# Editing an antibody Fv against chorismate mutase

The target is a chorismate mutase from Rhodospirillaceae, possibly one domain of a larger protein, and the binder is an antibody Fv.

Target sequence: MTRPNTVSSYPAAKTARRCADMSEIRTEIDRLDRLIVPLLAERLNYVGQAAAYKPNRAEVVVHWRIEDVVTKVRALAVTENADPDTVERIYRGLIDASIAWEGRNYDRTRNDHR

Starting design: VH: QVQLQESGPGLVKPSETLSLTCTVSGGSISSRDPGWGWIRQPPGKGLEWIGSIFHSGRTFYNPSLKSRVTISVDTSKNQFSLKMNSMTAADTAVYYCARLGFVPSDSYPFYASEYFDYWGQGTLVTVSS VL: QSALTQPPSVSGAPGQRVAISCTGSSAIFEVIGSIHWYQQLPRTAPKLLIYGNSKRPSGVPDRFSGSQSGTSASLVITGLQPEDEADYFCQSDYISYSPYVFGTGTKVTVL

Predicted starting complex, target first:
């Protein structure tokens, strides 16, 4: 008989393997961070590029458009066997950081012309 | 010129459902631009946002109230409504409907600066047996 | 309670200047785009007084002014008049967990 699977409050992710110890776990997380950070850098670059544009009224982000993004992210989390509440909390932090980053880029662009 | 007027019962028994309606005149509730919201104020206390509804049909609720609140729209009557379940004495308040407006933010121009530009007169709802 | 804190009361004589602060944590203010202000006269609905930190809607006297810096915003009333006796509330236009947060409110008393 193998070890009983007794205490998972959500399903295992589709691509994760079972690790034998904390050293293996740390190694897998470090590998994933090396993949995630370049994607975040690329995403932030596109967000930063938006600072050069003046949106029309239809392009202005009101609160409900942010919530539409969150709805899509939650659905994707379920598809990937991840806890949607946890993924939402992470993604809202990403959105907030991206807004602040875009604002700093916008201020720098306008101040450079003064 | 946009005017809002709340209507509904002034007295609700504990555990019952509050149902309020806001009638909009001087503007269309179907307009893409403004949102429509409910705010309450317990006697002698501050303002609390309850929830909003937008042209898209999307609703957004204060997380502390989300489990008890439903906001809906009736475009044929130019009205939007609030239902709040399981009322308690702590829910005694003046209830306001309001229009949520936006303009591009000066500091973050891709993002809205959102505020409540027109308010109804408010209706006192007392929760008492 | 509220992520935006105001003094409970301020007072001044007619003709004087009063200022009302609205403060929050640095984490919350990082994404706040603007602070808005509402005046609530006794037994009436709130009325928009200042939007976008410093802009006045039509009909609001220029003795009301607003500003925002860092984690604080301020409403200033110069030339205080008896009709300015009211409650004043600040409001943020976006915090990703609760997008419309009202300040704790300030009662202005005209002596």
């Amino acid at each position: 008989m193998t070890r009983p699977n007794t205490v998972s409050s959500y399903p295992a992710a589709k691509t994760a393997r079972r690790c034998a110890d904390m050293s293996e776990i740390r190694t897998e997380i470090d590998r994933l961070d090396r993949l995630i950070v370049p994607l975040l850098a690329e995403r932030l670059n596109y967000v930063g590029q938006a600072a050069a544009y003046k949106p029309n009224r239809a392009e202005v982000v009101v609160h409900w458009r942010i919530e539409d993004v969150v709805t899509k992210v939650r659905a994707l989390a379920v598809t990937e066997n991840a806890d949607p509440d946890t993924v939402e909390r992470i993604y809202r932090g990403l959105i907030d950081a991206s807004i602040a980053w875009e604002g700093r880029n916008y201020d720098r662009t306008r101040n450079d012309h003064r | 010129q946009v005017q809002l007027q709340e209507s509904g019962p002034g007295l609700v028994k504990p555990s019952e459902t509050l149902s309020l309606t806001c009638t909009v005149s001087g503007g269309s509730i179907s307009s893409r631009d403004p949102g429509w919201g409910w705010i309450r104020q317990p006697p002698g206390k501050g303002l609390e946002w309850i929830g909003s509804i937008f042209h898209s049909g999307r609703t957004f609720y204060n997380p502390s109230l989300k489990s008890r609140v439903t906001i809906s729209v009736d475009t044929s009557k130019n009205q939007f409504s609030l239902k709040m379940n399981s009322m308690t004495a702590a829910d005694t308040a003046v209830y306001y409907c309001a229009r949520l407006g936006f303009v591009p933010s000066d500091s973050y121009p891709f993002y809205a600066s959102e505020y409540f530009d027109y308010w109804g007169q408010g209706t006192l709802v007392t929760v008492s047996s | 309670q509220s992520a935006l804190t105001q003094p409970p009361s301020v007072s001044g004589a007619p003709g004087q200047r009063v200022a009302i602060s609205c403060t929050g944590s640095s984490a919350i203010f990082e994404v706040i785009g603007s602070i808005h202000w509402y005046q609530q006269l006794p037994r009436t609905a709130p009325k928009l007084l200042i939007y976008g930190n410093s802009k006045r809607p039509s009909g609001v006297p220029d003795r009301f002014s607003g500003s925002q810096s860092g984690t604080s915003a301020s409403l200033v009333i110069t030339g205080l008049q008896p009709e300015d006796e009211a409650d004043y509330f600040c409001q943020s236009d976006y915090i990703s967990y609760s997008p419309y947060v009202f300040g704790t409110g300030t009662k202005v008393t005209v002596l």

Residues are numbered sequentially along each chain, not by an antibody scheme. All structures and binding outcomes here are computed predictions, not measurements.

In the starting design, VH CDR-H3 lies along the target loop containing Val60, Val61 and Val62 and reaches the helix bearing Ile99, Glu102 and Tyr106. CDR-H2 covers target His63, Trp64 and Glu67, while VL CDR-L3 meets target His63, Arg92 and Asp96. Salt bridges join VH Asp33 to target Arg57 and VH Arg58 to target Asp68.

Each design is compared with the parent sequence, the highest-ranking one up to that point.

## 1. VH position 108

With tryptophan in place of VH Tyr108 in CDR-H3, the design is predicted to bind worse. The tyrosine rests against target Gly103, where the absence of a side chain lets a ring approach the helix closely. The variant cannot be placed on the target with confidence, perhaps because the larger indole does not fit there. Tyrosine stays.

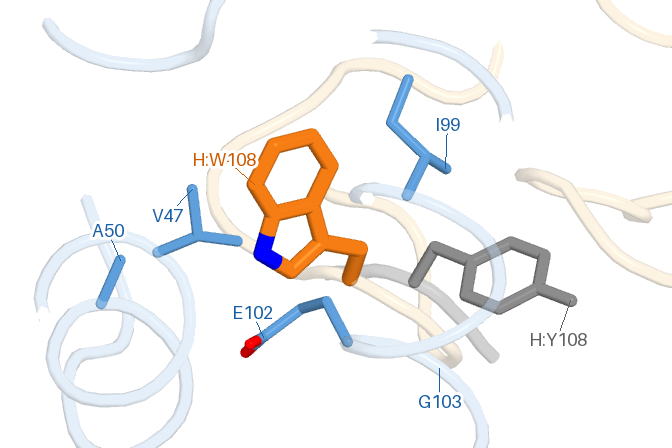
Tryptophan (orange) in place of VH Tyr108 (gray), with target residues including Ile99, Glu102 and Gly103 in blue. Throughout, dashed lines are the polar contacts of just the one model drawn; some don't hold up in repeat predictions, and the text doesn't count them.

## 2. VH position 54

Tyrosine in place of VH Phe54 in CDR-H2 reduces predicted binding. The phenylalanine lies against target Trp64, a natural pairing of aromatic rings. Tyrosine adds only a hydroxyl, yet no reliable pose emerges, and the contacts do not explain why. The parent sequence is kept.

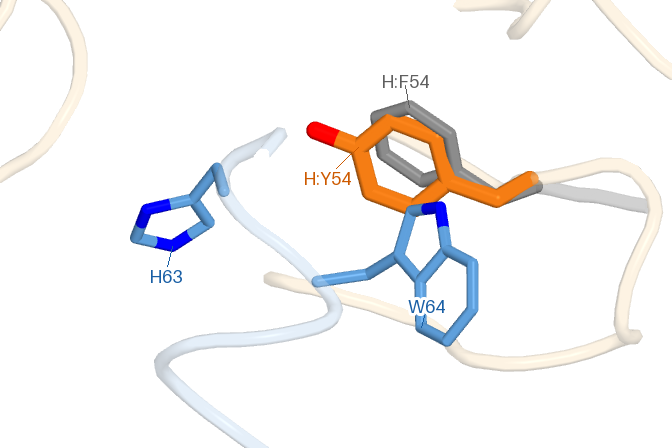
Tyrosine in place of VH Phe54, laid onto the parent's pose, with target His63 and Trp64.

## 3. VH position 60

Leucine in place of VH Phe60 in CDR-H2 leaves predicted binding essentially unchanged. Phenylalanine spans target His63, Trp64 and Glu67, whereas leucine reaches only Glu67. VH Arg58 now leans on target Trp64, and VL Tyr94 loses touch with target Ile66. The ring appears dispensable, but the edit offers no advantage and is not adopted.

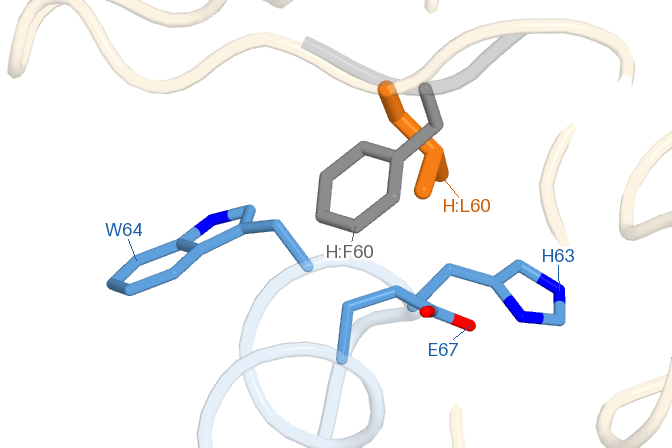
Leucine in place of VH Phe60, with target His63, Trp64 and Glu67.

## 4. VH position 109

The design with isoleucine in place of VH Pro109 ranks lower. This CDR-H3 proline sits against the ring of target Tyr106, and the variant's pose is uncertain. Both side chains are nonpolar, but proline also restrains the backbone, so the loop may depend on it for shape. Proline is retained.

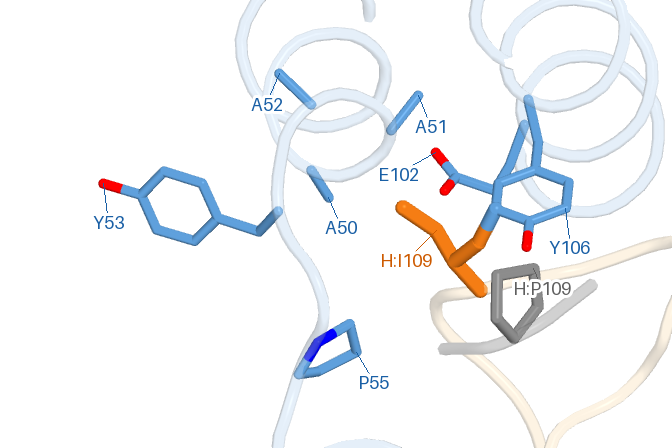
Isoleucine in place of VH Pro109, with target residues including Tyr53, Pro55 and Tyr106.

## 5. VH positions 102 and 111, VL position 30

This design has leucine in place of VH Phe102, threonine in place of VH Tyr111 and aspartate in place of VL Glu30. Predicted affinity falls sharply.

In the parent, VH Phe102 contacts target Arg57 and Val62. VH Tyr111 lies against target Val61 and Ile99 and hydrogen-bonds to target Glu102, while VL Glu30 only grazes target Ala100. The variant has no dependable pose. Losing aromatic surface from CDR-H3 is a plausible cause, but the effects cannot be separated. All three edits are discarded.

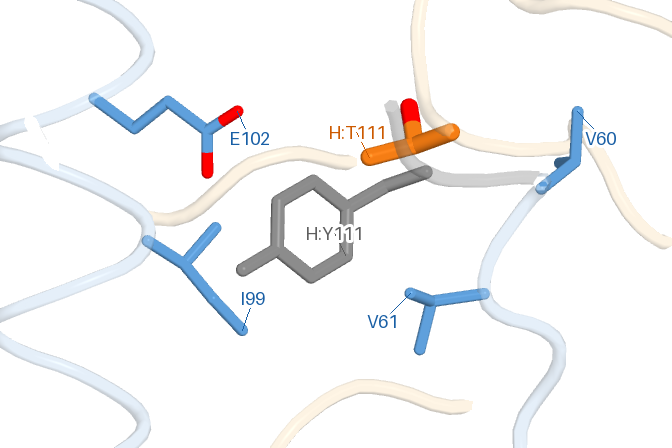
Threonine in place of VH Tyr111, laid onto the parent's pose, with target Val60, Val61, Ile99 and Glu102.

## 6. VH position 60

Threonine in place of VH Phe60 improves predicted binding. It keeps contact with target His63 and Glu67 and gives up target Trp64, which VH Arg58 takes over. Farther away, VH Tyr108 gains packing and a hydrogen bond with target Glu102, while VL Tyr94 parts from target Ile66.

A small polar side chain may suit these polar neighbors. Leucine also shrank this position without a gain, so size alone is not the explanation. This design becomes the parent sequence.

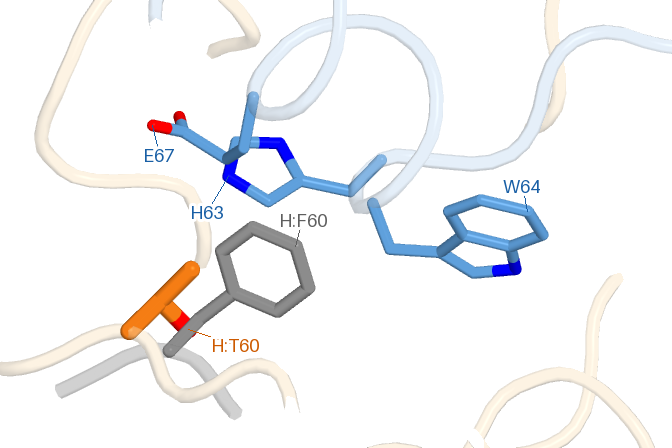
Threonine in place of VH Phe60, with target His63, Trp64 and Glu67.

## 7. VH position 111

With serine in place of VH Tyr111, the design is predicted to bind far more weakly. Tyrosine sets its ring against target Val61 and Ile99 and hydrogen-bonds to target Glu102. Serine keeps a hydroxyl but probably lacks the reach to do either job, and no convincing pose is found. This single edit shows that changing Tyr111 is enough for a large predicted loss. Tyrosine stays.

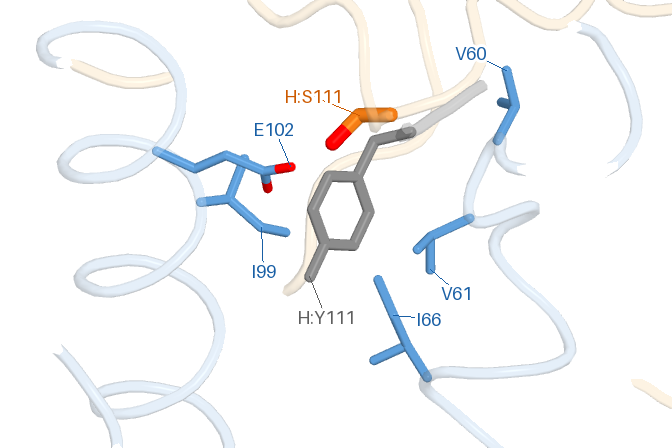
Serine in place of VH Tyr111, with target residues including Val61, Ile99 and Glu102.

## 8. VH position 33

Proline in place of VH Asp33 in CDR-H1 ranks far lower. The aspartate's initial salt bridge is no longer steady in this parent, nor is any other contact it makes with the target, so lost contacts do not account for the result. The variant's placement is uncertain. Proline may distort the loop by restricting its backbone and removing an amide hydrogen. The edit is dropped.

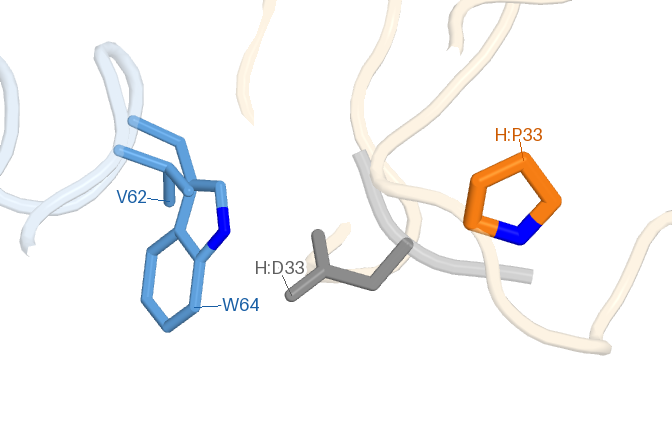
Proline in place of VH Asp33, with target Val62 and Trp64.

## 9. VL position 99

Phenylalanine in place of VL Pro99 in CDR-L3 raises predicted affinity greatly. The proline touches target His63, yet the phenylalanine makes no consistent contact with the target.

The gains lie elsewhere: VH Phe54 meets target His63, VH Arg58 hydrogen-bonds to target Thr71, and VH Tyr108 settles against target Ile99. In exchange, VH Arg58 leaves target Trp64 and VH Tyr108 leaves target Glu102. The benefit seems indirect, perhaps arising from a change in loop shape that reseats the Fv. This is the new parent sequence.

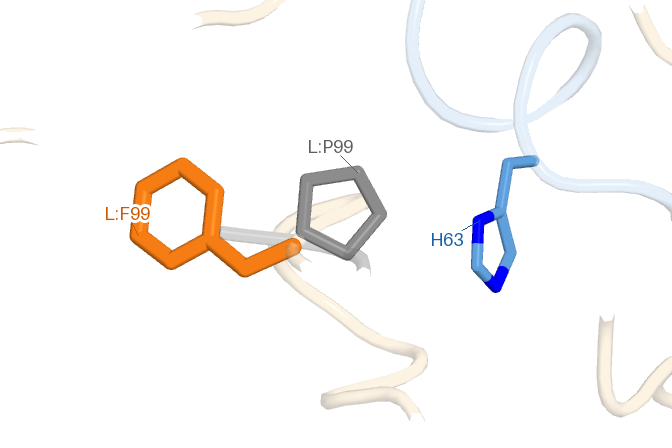
Phenylalanine in place of VL Pro99, with target His63.

## 10. VH position 114

Predicted binding is strongly reduced by tyrosine in place of VH Glu114 in CDR-H3. Glutamate hydrogen-bonds to both the backbone and the side chain of target His63. Tyrosine still touches that histidine but forms neither bond, and renewed contact between VH Arg58 and target Trp64 does not compensate. The site appears to need a well-placed acceptor more than bulk, and glutamate is kept.

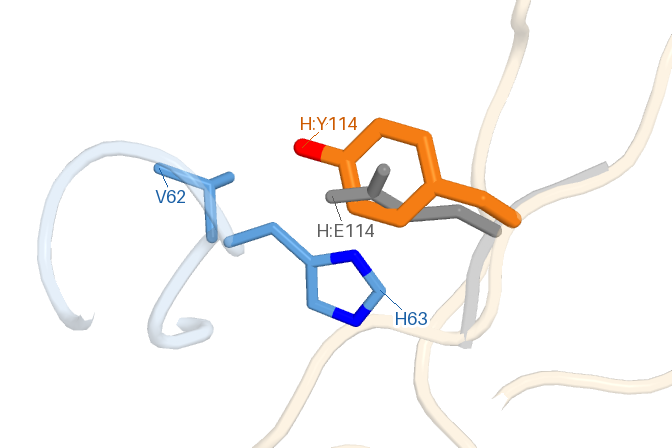
Tyrosine in place of VH Glu114, with target Val62 and His63.

## 11. VH position 54

Tyrosine in place of VH Phe54, now on the current parent, ranks about the same. It keeps the contact with target Trp64 and loses the one with target His63, while VL Tyr97 gains contact with target Asp96. The same edit ranked lower in design 2, so its effect appears to depend on the surrounding sequence. Phenylalanine remains.

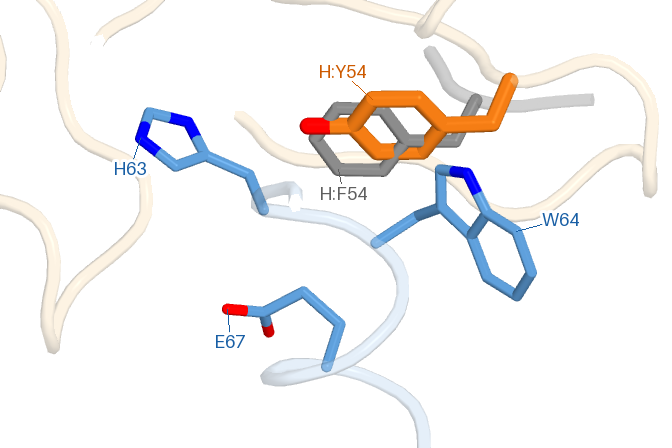
Tyrosine in place of VH Phe54, with target His63, Trp64 and Glu67.

## 12. VH positions 102 and 111, VL position 100

Here the edits are valine in place of VH Phe102, tryptophan in place of VH Tyr111 and lysine in place of VL Tyr100. The design is predicted to bind much worse.

In the parent, VH Phe102 covers target Arg57, Val60 and Val62, VH Tyr111 contacts target Val61 and Ile99, and VL Tyr100 hydrogen-bonds to target His63. The variant yields no trustworthy pose. Valine offers less surface, tryptophan may crowd its site, and lysine swaps a ring for a positive charge, but none can be singled out. The parent sequence stands.

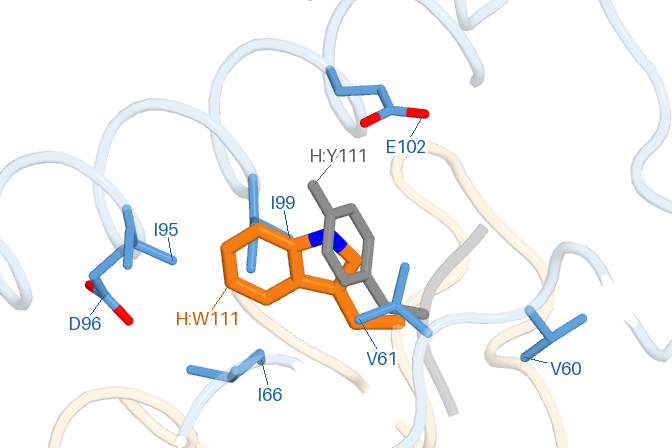
Tryptophan in place of VH Tyr111, laid onto the parent's pose, with target residues including Val61, Ile99 and Glu102.

## 13. VH position 60, VL positions 29 and 96

With leucine in place of VH Thr60, lysine in place of VL Phe29 and alanine in place of VL Ser96, the design is predicted to bind more tightly.

VH Leu60 contacts target Glu67 as threonine did, and VL Lys29, like the phenylalanine, only brushes target Asp96. VL Ala96 gives up serine's hydrogen bonds to target Asp96, keeps the backbone bond to target Arg92 and adds packing against target Ile95.

Nearby, VL Ile95 gains a backbone hydrogen bond to target His63 and contact with target Ile99, while VH Glu114 loses its bond to that histidine's side chain. VL Glu30 trades a backbone hydrogen bond to target Asp96 for packing, and their negative charges no longer sit close together. Better nonpolar fit and less repulsion may both help, though no single edit can be credited. All three are carried forward.

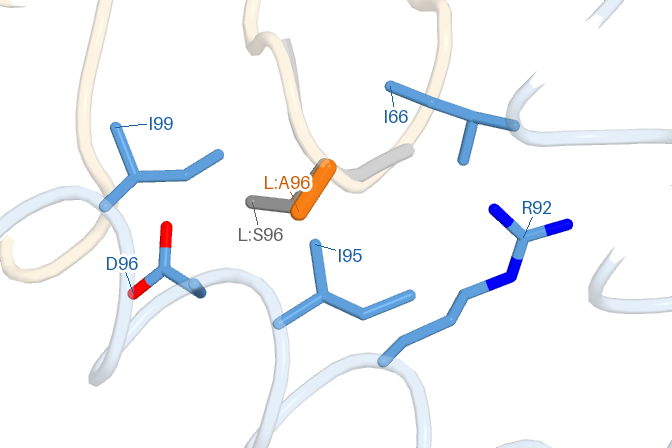
Alanine in place of VL Ser96, with target residues including Arg92, Ile95 and Asp96.

## 14. VL position 94

Tryptophan in place of VL Tyr94 in CDR-L3 makes no clear difference to predicted affinity. In this parent the tyrosine only skims target His63, and tryptophan finds no lasting contact, so the larger ring seems to have nothing to engage. Tyrosine is kept.

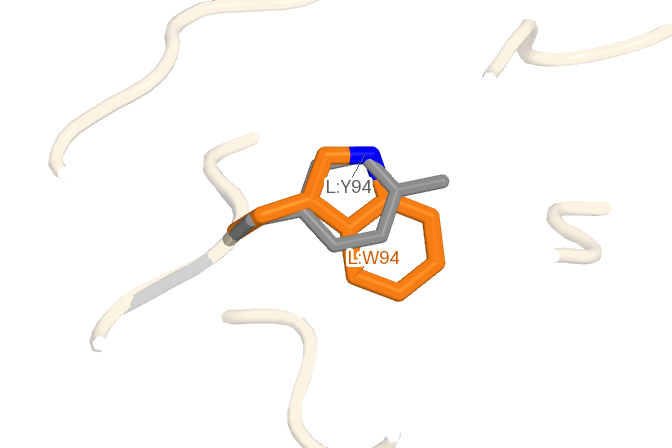
Tryptophan in place of VL Tyr94, with no target residue close enough to be drawn.

## The resulting design and what the target favors

Design 13 is the best overall. It carries VH Leu60 and VL Lys29, Ala96 and Phe99, has a confidently modelled interface and is predicted to bind far better than the starting design.

Final sequence: VH: QVQLQESGPGLVKPSETLSLTCTVSGGSISSRDPGWGWIRQPPGKGLEWIGSIFHSGRTLYNPSLKSRVTISVDTSKNQFSLKMNSMTAADTAVYYCARLGFVPSDSYPFYASEYFDYWGQGTLVTVSS VL: QSALTQPPSVSGAPGQRVAISCTGSSAIKEVIGSIHWYQQLPRTAPKLLIYGNSKRPSGVPDRFSGSQSGTSASLVITGLQPEDEADYFCQSDYIAYSFYVFGTGTKVTVL

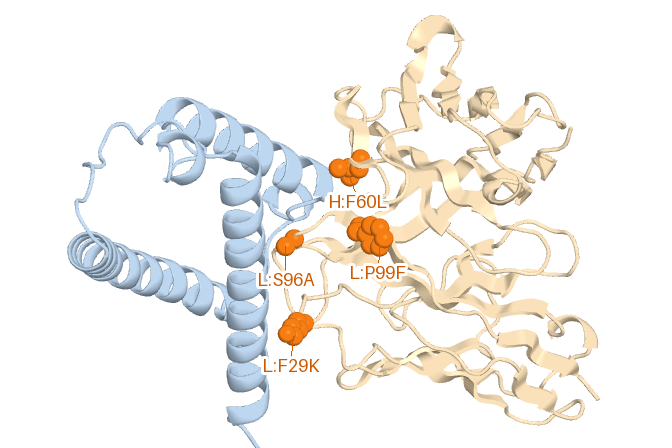
The final complex, with the target in pale blue, the binder in pale orange and side chains that differ from the start as orange spheres.

The predictions favor a closely fitted CDR-H3. VH Phe110 and Ala112 pair with the backbone of target Val61, while the rings of VH Phe102 and Tyr111 cover target Val60, Val61, Val62 and Ile99. Tyrosine is preferred at VH 108 and proline at VH 109. VH 114 favors glutamate, which can accept a hydrogen bond from the backbone of target His63.

In CDR-H2, the models keep an aromatic ring at VH 54 against target Trp64 and arginine at VH 58 against target Asp68 and Thr71. VH 60 needs no ring and accepts threonine or leucine. In CDR-L3, phenylalanine is favored at VL 99, apparently indirectly, and a small alanine at VL 96 is compatible with packing against target Ile95.

The predictions argue against shrinking VH Tyr111, enlarging VH Tyr108, giving up the carboxylate of VH Glu114 for a ring, and placing proline at VH 33.